# Nanobody variants against a bacterial HTH hxlR-type domain-containing protein

The target is a bacterial HTH hxlR-type domain-containing protein.

Target sequence: MRDIFTMTGDRWSMPVIRALDEGPVRFTALMQAVEGISHRMLTRTLRSLQRDGLVGRTSYPESPPRVEYELTELGQTLSEPVRAFIAWTQLHQAEIEESRQQFDGVR

Starting nanobody, numbered sequentially along the chain: QVQLVESGGGLVQTGGSLRLSCAASGRTSSLYSMGWFRQAPGKEREFVSSISLRYGLTFYANSVKGRFTISRDNAKNTVYLQMNSLKAEDTAVYYCAASTSELSSYYNEGRYDYWGQGTQVTVSS

Here is the predicted structure of the unmutated complex.
């Protein structure tokens, strides 16, 4: 079983991959793009994605150094599946919430 | 250590088609992607299309989506650009490029390590 999203910070992997869809992004911009993520969780998620070969980190020799993250070619193969899953959850969120309320109200 | 040779350029009327080819030779096992850039007179070179050699992912500039199709023949280390519904603004020198980077910034010409000599495409009324 290969579950690249079961590592520390795995619930954040899809939002982070989604935020990198259109090219390199700095750490602080990722913090803004991924609602609710903490600095520590983003750091761990990026390390996990790098370890899995899905994200690359580039440091440019400036003062101060400019650091960007971007998808690898392998990571880019996940862009469509991730986008489709997020779209699915957005489309059906109200129905899911209604089901939860009915479930929680029935004893 | 990689050589790129373009072919297939030429003169064509508006609405016509051309097929560009780019053959790679040398240490081609190091390549992750190949693509096409173009440069019209007086303009900066711009991204046209690219293809991942390992995964087959294709990318296109908005100006060519639906009209251009990139494809590959990995056995021949060759990529093709099928250009349909050509317009006057497609007139440019088209450059083949190849990258050894696993990173996905396909539109960034700085990511490409090897470049062909370019082939002229001219679209006339």
């Amino acid at each position: 079983m290969r579950d690249i999203f079961t590592m520390t910070g795995d619930r954040w992997s899809m939002p982070v991959i989604r935020a990198l869809d259109e090219g390199p992004v700095r750490f602080t911009a990722l913090m803004q793009a991924v609602e609710g993520i903490s600095h520590r969780m983003l750091t761990r998620t990026l390390r996990s994605l790098q370890r899995d070969g899905l994200v690359g980190r580039t440091s440019y020799p400036e003062s101060p150094p400019r650091v960007e993250y971007e998808l690898t070619e392998l990571g880019q193969t996940l862009s469509e599946p991730v986008r489709a899953f997020i779209a699915w959850t957005q489309l059906h969120q109200a129905e899911i919430e209604e089901s939860r309320q009915q479930f929680d109200g029935v004893r | 250590q990689v050589q790129l040779v373009e072919s297939g350029g030429g003169l064509v009327q508006t609405g016509g088609s051309l097929r560009l080819s780019c053959a790679a030779s040398g240490r081609t096992s190091s390549l992750y992607s190949m693509g096409w850039f173009r440069q019209a007179p007086g303009k900066e070179r711009e991204f046209v299309s690219s293809i991942s050699l390992r995964y087959g992912l294709t990318f296109y500039a908005n100006s060519v989506k639906g009209r251009f199709t990139i494809s590959r023949d990995n056995a021949k280390n060759t990529v093709y650009l099928q250009m349909n519904s050509l317009k006057a603004e497609d007139t440019a020198v088209y450059y083949c490029a190849a990258s050894t980077s696993e990173l996905s910034s396909y539109y960034n010409e700085g990511r490409y390590d090897y470049w062909g000599q370019g082939t002229q495409v001219t679209v006339s009324s």

All structures here are predicted, and the binding outcomes are computed from them rather than measured.

## L57T

When it comes to L57T, predicted binding stays where it was. The binder's L57, in CDR2, rests against Q76 and T77 on a target helix, while the shorter threonine only grazes T77. Giving up that contact at no clear cost suggests that the leucine contributes little. The starting design remains the best so far.

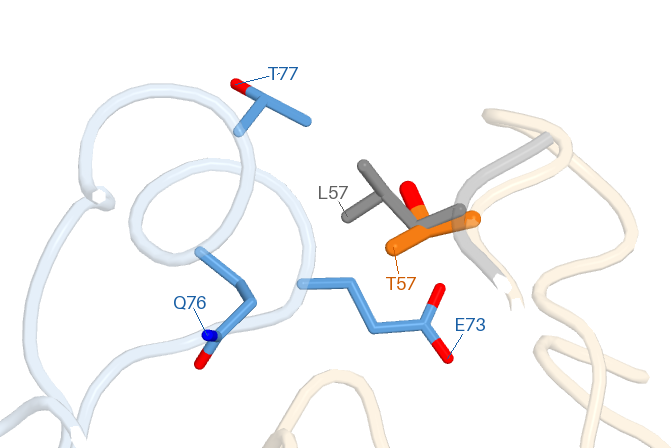
L57T beside target E73, Q76 and T77, with the old side chain gray, the new one orange and the target's residues blue. These views use one predicted model apiece and draw its polar contacts as dashes; the text counts only contacts that most of the models share.

## Y107W

The Y107W change is predicted to help binding. In CDR3, the binder's tyrosine only brushes the target loop formed by E22, G23 and P24, whereas tryptophan settles against G23 and P24. Glycine leaves its backbone exposed and proline offers a nonpolar ring, so the broader indole probably finds a surface it can cover well. W107 is carried forward.

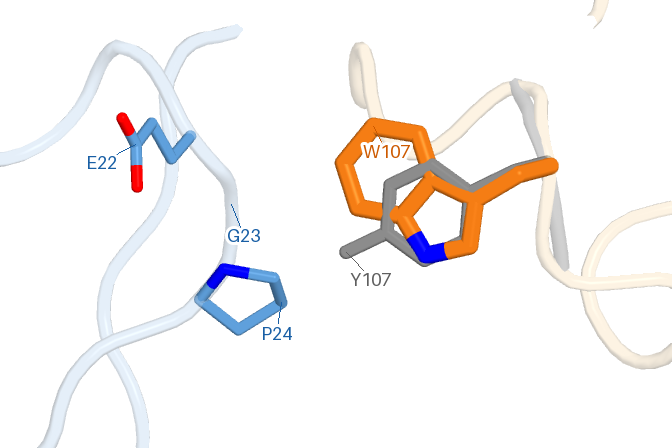
Y107W with target E22, G23 and P24.

## S33R

The short version for S33R: likely no change in binding. The binder's S33, in CDR1, hardly reaches target E73, and arginine is long enough to form a salt bridge with it. Meanwhile, the binder's S104 loses its hydrogen bond to target Q76. The gain and the loss may cancel, and the edit is not adopted here.

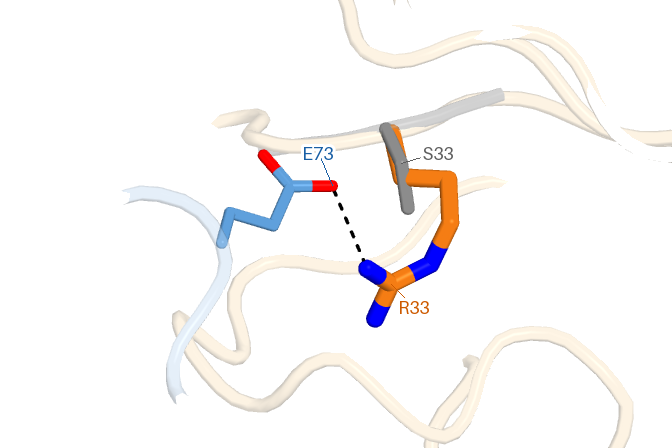
S33R with target E73.

## R111M

With R111M, predicted binding gets much worse. In the best design so far, R111 in CDR3 makes a salt bridge with target E70 and a hydrogen bond with target Y60, both on strands. Methionine keeps much of the length but has neither the charge nor the hydrogen-bond donors. The variant cannot be placed reliably on the target, which suggests that the arginine helps anchor the interface. R111 stays.

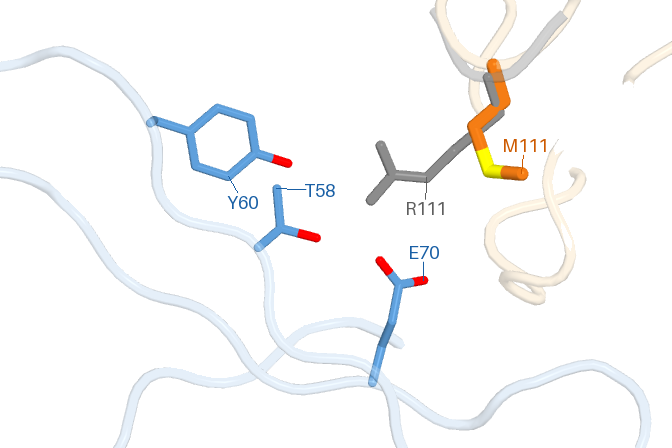
R111M with target T58, Y60 and E70.

## S52R + Y55L + L103F

The S52R + Y55L + L103F change is predicted to hurt binding badly. Beforehand, the binder's S52 hydrogen-bonds to target E73, its Y55 lies across E73, L74 and T77, and its L103 meets G56 and E70. No dependable binding arrangement emerges for the variant. Larger side chains at 52 and 103 could crowd the interface while leucine covers less of the helix, but the effects cannot be separated. None is kept.

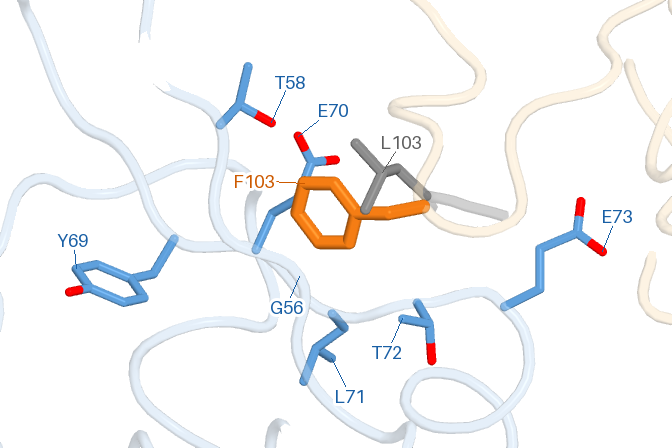
L103F, with the variant overlaid on the earlier design's pose, near target G56, T58, Y69, E70, L71, T72 and E73.

## Y55F

The short version for Y55F: likely worse binding. Phenylalanine at this CDR2 position touches target E73, L74 and T77 just as tyrosine does, so the contacts do not explain the drop. The missing hydroxyl may suit the partly polar surroundings, although no hydrogen bond from it is evident. Y55 is retained.

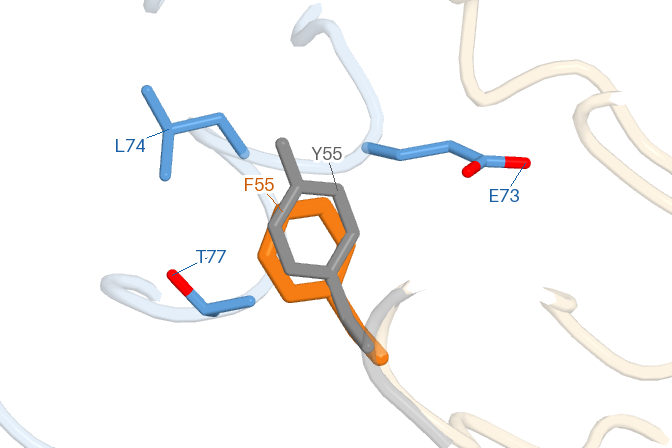
Y55F with target E73, L74 and T77.

## L57F

As for L57F, binding is expected to stay about the same. The ring leans on target Q76 and T77 as leucine does, while the binder's S104 loses its hydrogen bond and close contact with Q76. With both threonine and phenylalanine tolerated, position 57 appears undemanding about size. Leucine stays.

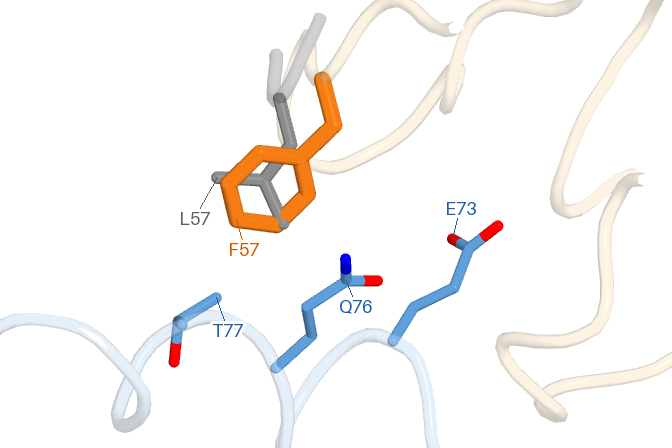
L57F with target E73, Q76 and T77.

## S105G

The S105G change hurts predicted binding. The binder's S105, in CDR3, sits against target P24 and hydrogen-bonds to target E70 through both its backbone and its hydroxyl. Glycine keeps only the backbone bond. Losing the side-chain interactions probably accounts for the decline, perhaps along with added loop flexibility, and the edit is dropped.

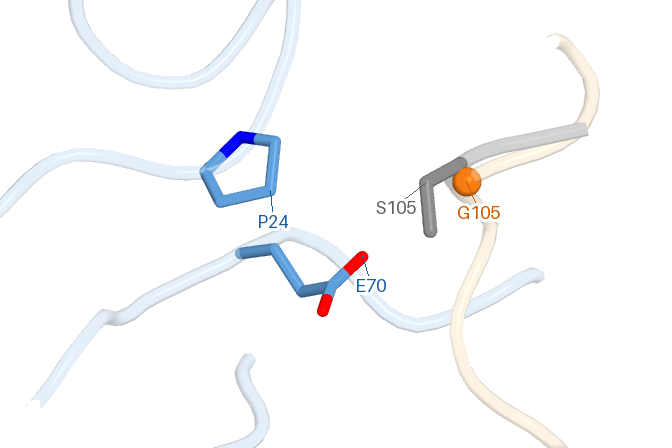
S105G with target P24 and E70.

## S105T

For S105T, the short version is likely worse binding. Threonine preserves the contact with target P24 and the side-chain hydrogen bond to target E70, but the backbone bond to E70 disappears. Its extra methyl group may nudge the loop out of position. Read alongside the glycine variant, this suggests that the site needs backbone and hydroxyl engaged together, so serine remains.

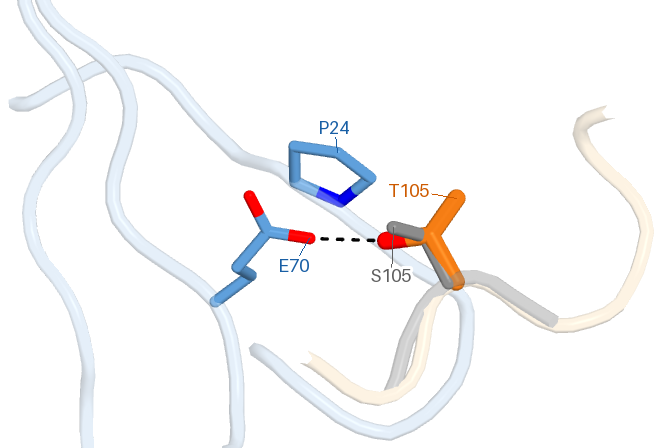
S105T with target P24 and E70.

## S101N

When it comes to S101N, predicted binding gets worse. Serine and asparagine at this CDR3 position both make only glancing contact with target E73, so the interface offers no direct explanation. The larger side chain might disturb the shape of the loop just ahead of the residues that engage the target. S101 is kept.

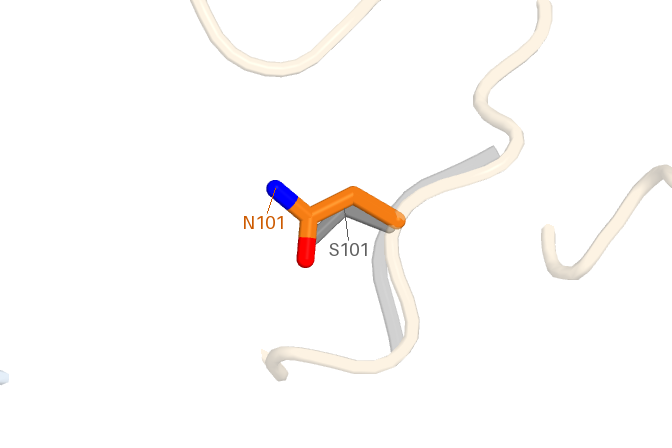
S101N, with no target residue close enough to be drawn.

## E102N

The E102N change is expected to help binding. Either residue at this CDR3 position rests on target T72 and forms a backbone-to-backbone hydrogen bond with target E73, so no new contact explains the gain. One plausible reading is that asparagine removes a negative charge near the target's acidic E70 and E73 while staying polar. The best design so far now carries Y107W + E102N.

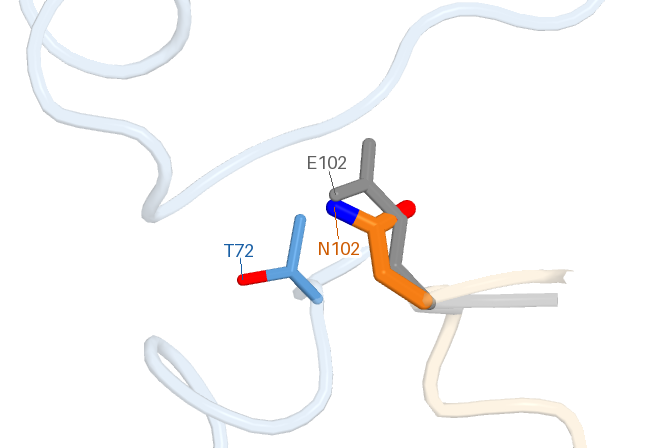
E102N with target T72.

## Y32L + Y55T + L103G

The short version for Y32L + Y55T + L103G: likely far worse binding. Each edit shrinks a binder side chain that touches the target: Y32 at E73, Y55 along E73, L74 and T77, and L103 at E70. The prediction no longer settles on a trustworthy complex. Stripping surface from all three CDRs at once is a plausible cause, though no single edit can be blamed, and all are discarded.

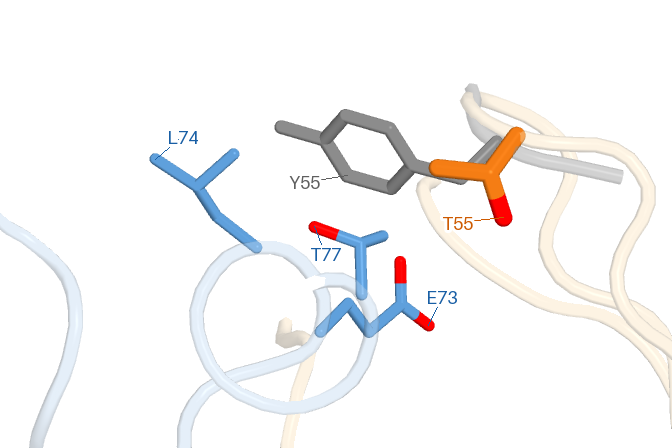
Y55T, with the variant overlaid on the earlier design's pose, near target E73, L74 and T77.

## S33T + Y55L + L57K

With S33T + Y55L + L57K, predicted binding gets worse. The binder's T33 loses serine's faint contact with target E73, L55 holds E73 but lets go of L74 and T77, and K57 gives up leucine's contact with Q76. Elsewhere, binder Y32 parts from target E73 and binder W107 from target G23 and P24. The interface seems to loosen well beyond the edited sites, and the set is not adopted.

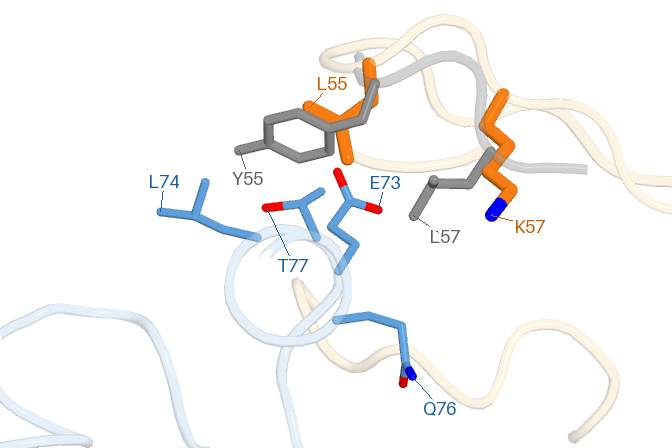
Y55L and L57K with target E73, L74, Q76 and T77.

## Y55L

The Y55L change, made alone, is predicted to hurt binding. Leucine reaches target E73 and L74 but not T77. The binder's Y32, L57 and W107 also lose contact with target E73, Q76 and P24, respectively. This edit is therefore enough to produce a decline without S33T or L57K. Since phenylalanine also falls short, the site seems to prefer tyrosine's full ring and hydroxyl, and Y55 stays.

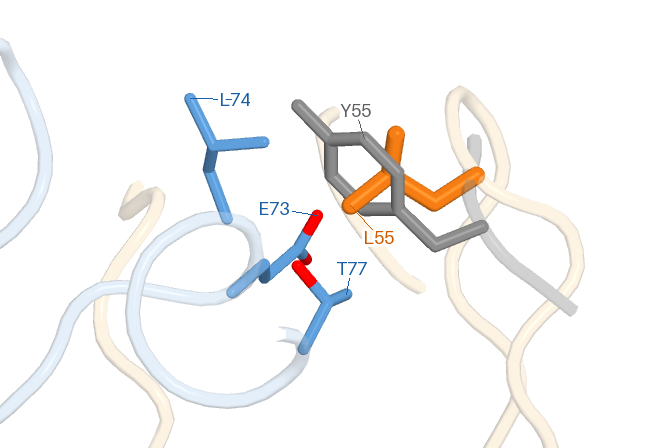
Y55L with target E73, L74 and T77.

## N102I

In short, N102I likely means worse binding. Isoleucine keeps the contact with target T72 and the backbone hydrogen bond to target E73, leaving no visible loss to explain the result. It is uncharged like asparagine, so avoiding a negative charge cannot be the whole requirement. A neutral, polar side chain may fit here better than a branched, hydrophobic one. N102 remains.

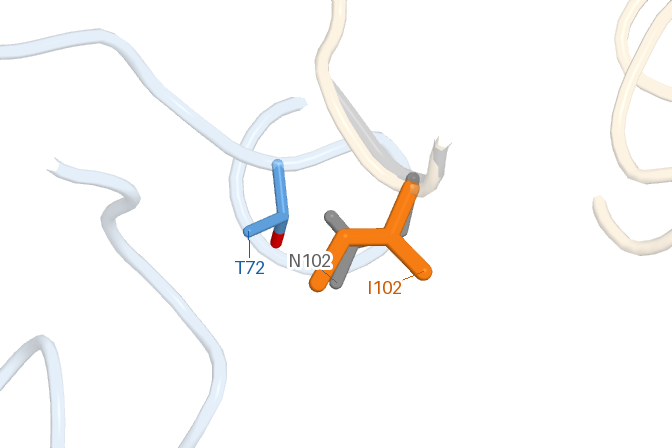
N102I with target T72.

## S33R + T58I + N108I

When it comes to S33R + T58I + N108I, predicted binding gets better. The binder's R33 lies against target E73 and forms a salt bridge where serine scarcely reached. Position 58 in CDR2 has no consistent target contact before or after, and position 108 in CDR3 trades a light touch on target Y60 for one on P24.

The salt bridge is the most visible gain, but S33R alone was neutral in the earlier design that still had E102. The improvement could come from the changed background, the isoleucines or their combination. All three edits join the best design so far.

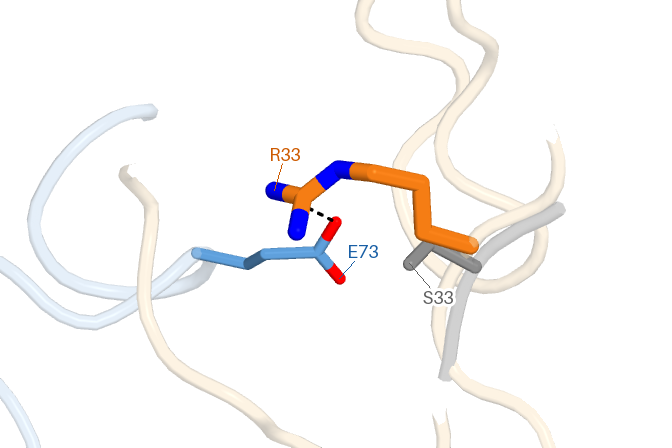
S33R with target E73.

## S52Y + N102T + S105K

The S52Y + N102T + S105K change is predicted to hurt binding severely. It replaces the binder's S52, which hydrogen-bonds to target E73, its N102, which engages T72 and the E73 backbone, and its S105, which holds P24 and E70. The variant's position on the target is too uncertain to read new contacts. Bulky residues in place of the small serines may not fit, but this variant isolates no cause and is set aside.

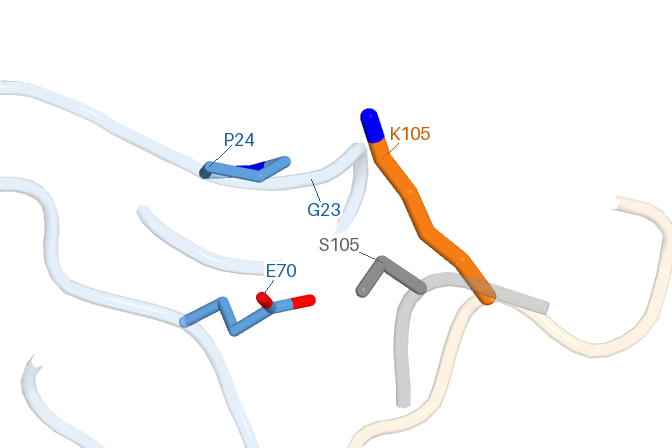
S105K with target G23, P24 and E70.

## S105K

The short version for S105K alone: likely much worse binding. Lysine might seem a natural partner for target E70, yet no salt bridge forms. It keeps the P24 contact and the backbone bond to E70 but loses serine's side-chain hydrogen bond. Nearby, binder L103 leaves target G56, and binder S104 loses its backbone bond to E70 and its snug contact with L71.

The long side chain probably displaces this stretch of CDR3, and it could by itself account for a large drop in the preceding variant. S105 stays.

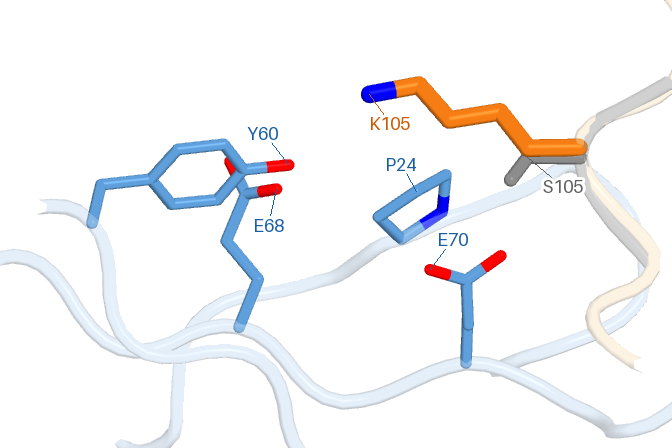
S105K with target P24, Y60, E68 and E70.

## Y32N

With Y32N, predicted binding holds roughly steady. The binder's tyrosine in CDR1 leans on target E73, while asparagine only skims it. The ring appears dispensable in this background, perhaps because the binder's R33, S52, Y55 and N102 also engage E73. With no gain on offer, Y32 is kept.

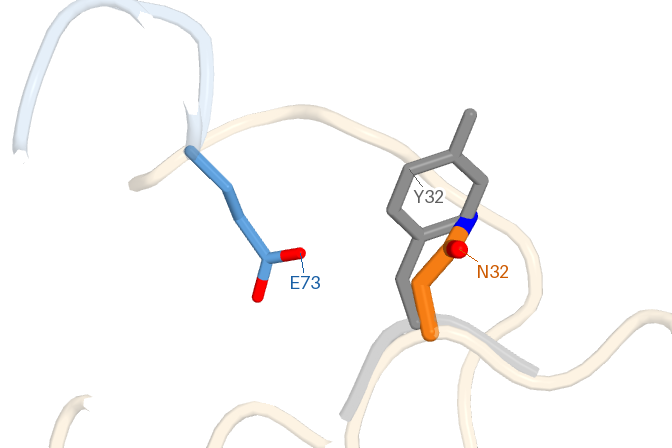
Y32N with target E73.

## The overall best design

The overall best design carries S33R + T58I + E102N + Y107W + N108I. It is predicted to bind far better than the starting nanobody, although confidence in its modelled interface is only moderate.

Final sequence: QVQLVESGGGLVQTGGSLRLSCAASGRTSSLYRMGWFRQAPGKEREFVSSISLRYGLIFYANSVKGRFTISRDNAKNTVYLQMNSLKAEDTAVYYCAASTSNLSSYWIEGRYDYWGQGTQVTVSS

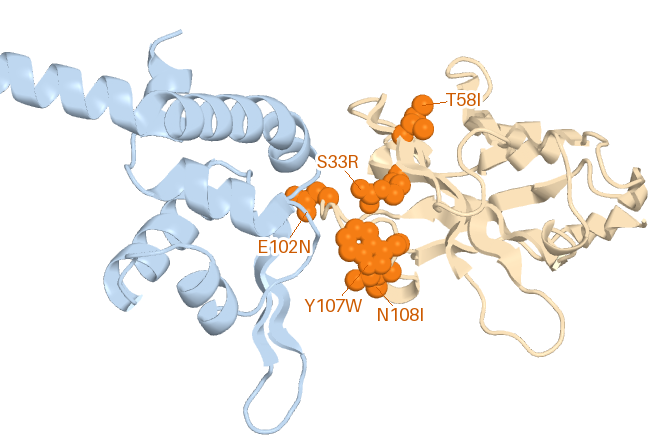
The whole final complex, with the target pale blue, the binder pale orange and side chains that differ from the start shown as orange spheres.

## What this target wants from a binder

The predictions favor a binder whose CDR3 follows the target from E70 to E73, with the backbones of binder residues 102, 104 and 105 making hydrogen bonds. Around target E70, they favor arginine at binder position 111, which also reaches target Y60, and serine at 105, small enough to bond through both backbone and hydroxyl. Neutral, polar asparagine does best among the residues tried at 102, and tryptophan at 107 covers target G23 and P24 better than tyrosine.

On the target helix, they favor tyrosine at binder position 55, spanning E73, L74 and T77. The binder's S52 and R33 supply polar partners for E73, although S52 is never edited alone and R33 accompanies a gain only alongside I58 and I108. The binder's F59, L103 and S104 also make contacts, but their individual importance is untested. Positions 32 and 57 tolerate the single edits tried.

The predictions argue against removing the arginine at 111, shrinking or enlarging the serine at 105, trimming the tyrosine at 55, and placing asparagine at 101 or isoleucine at 102. They also caution against adding positive charge simply because the site is acidic: lysine at 105 sits beside target E70 and still brings a large predicted loss.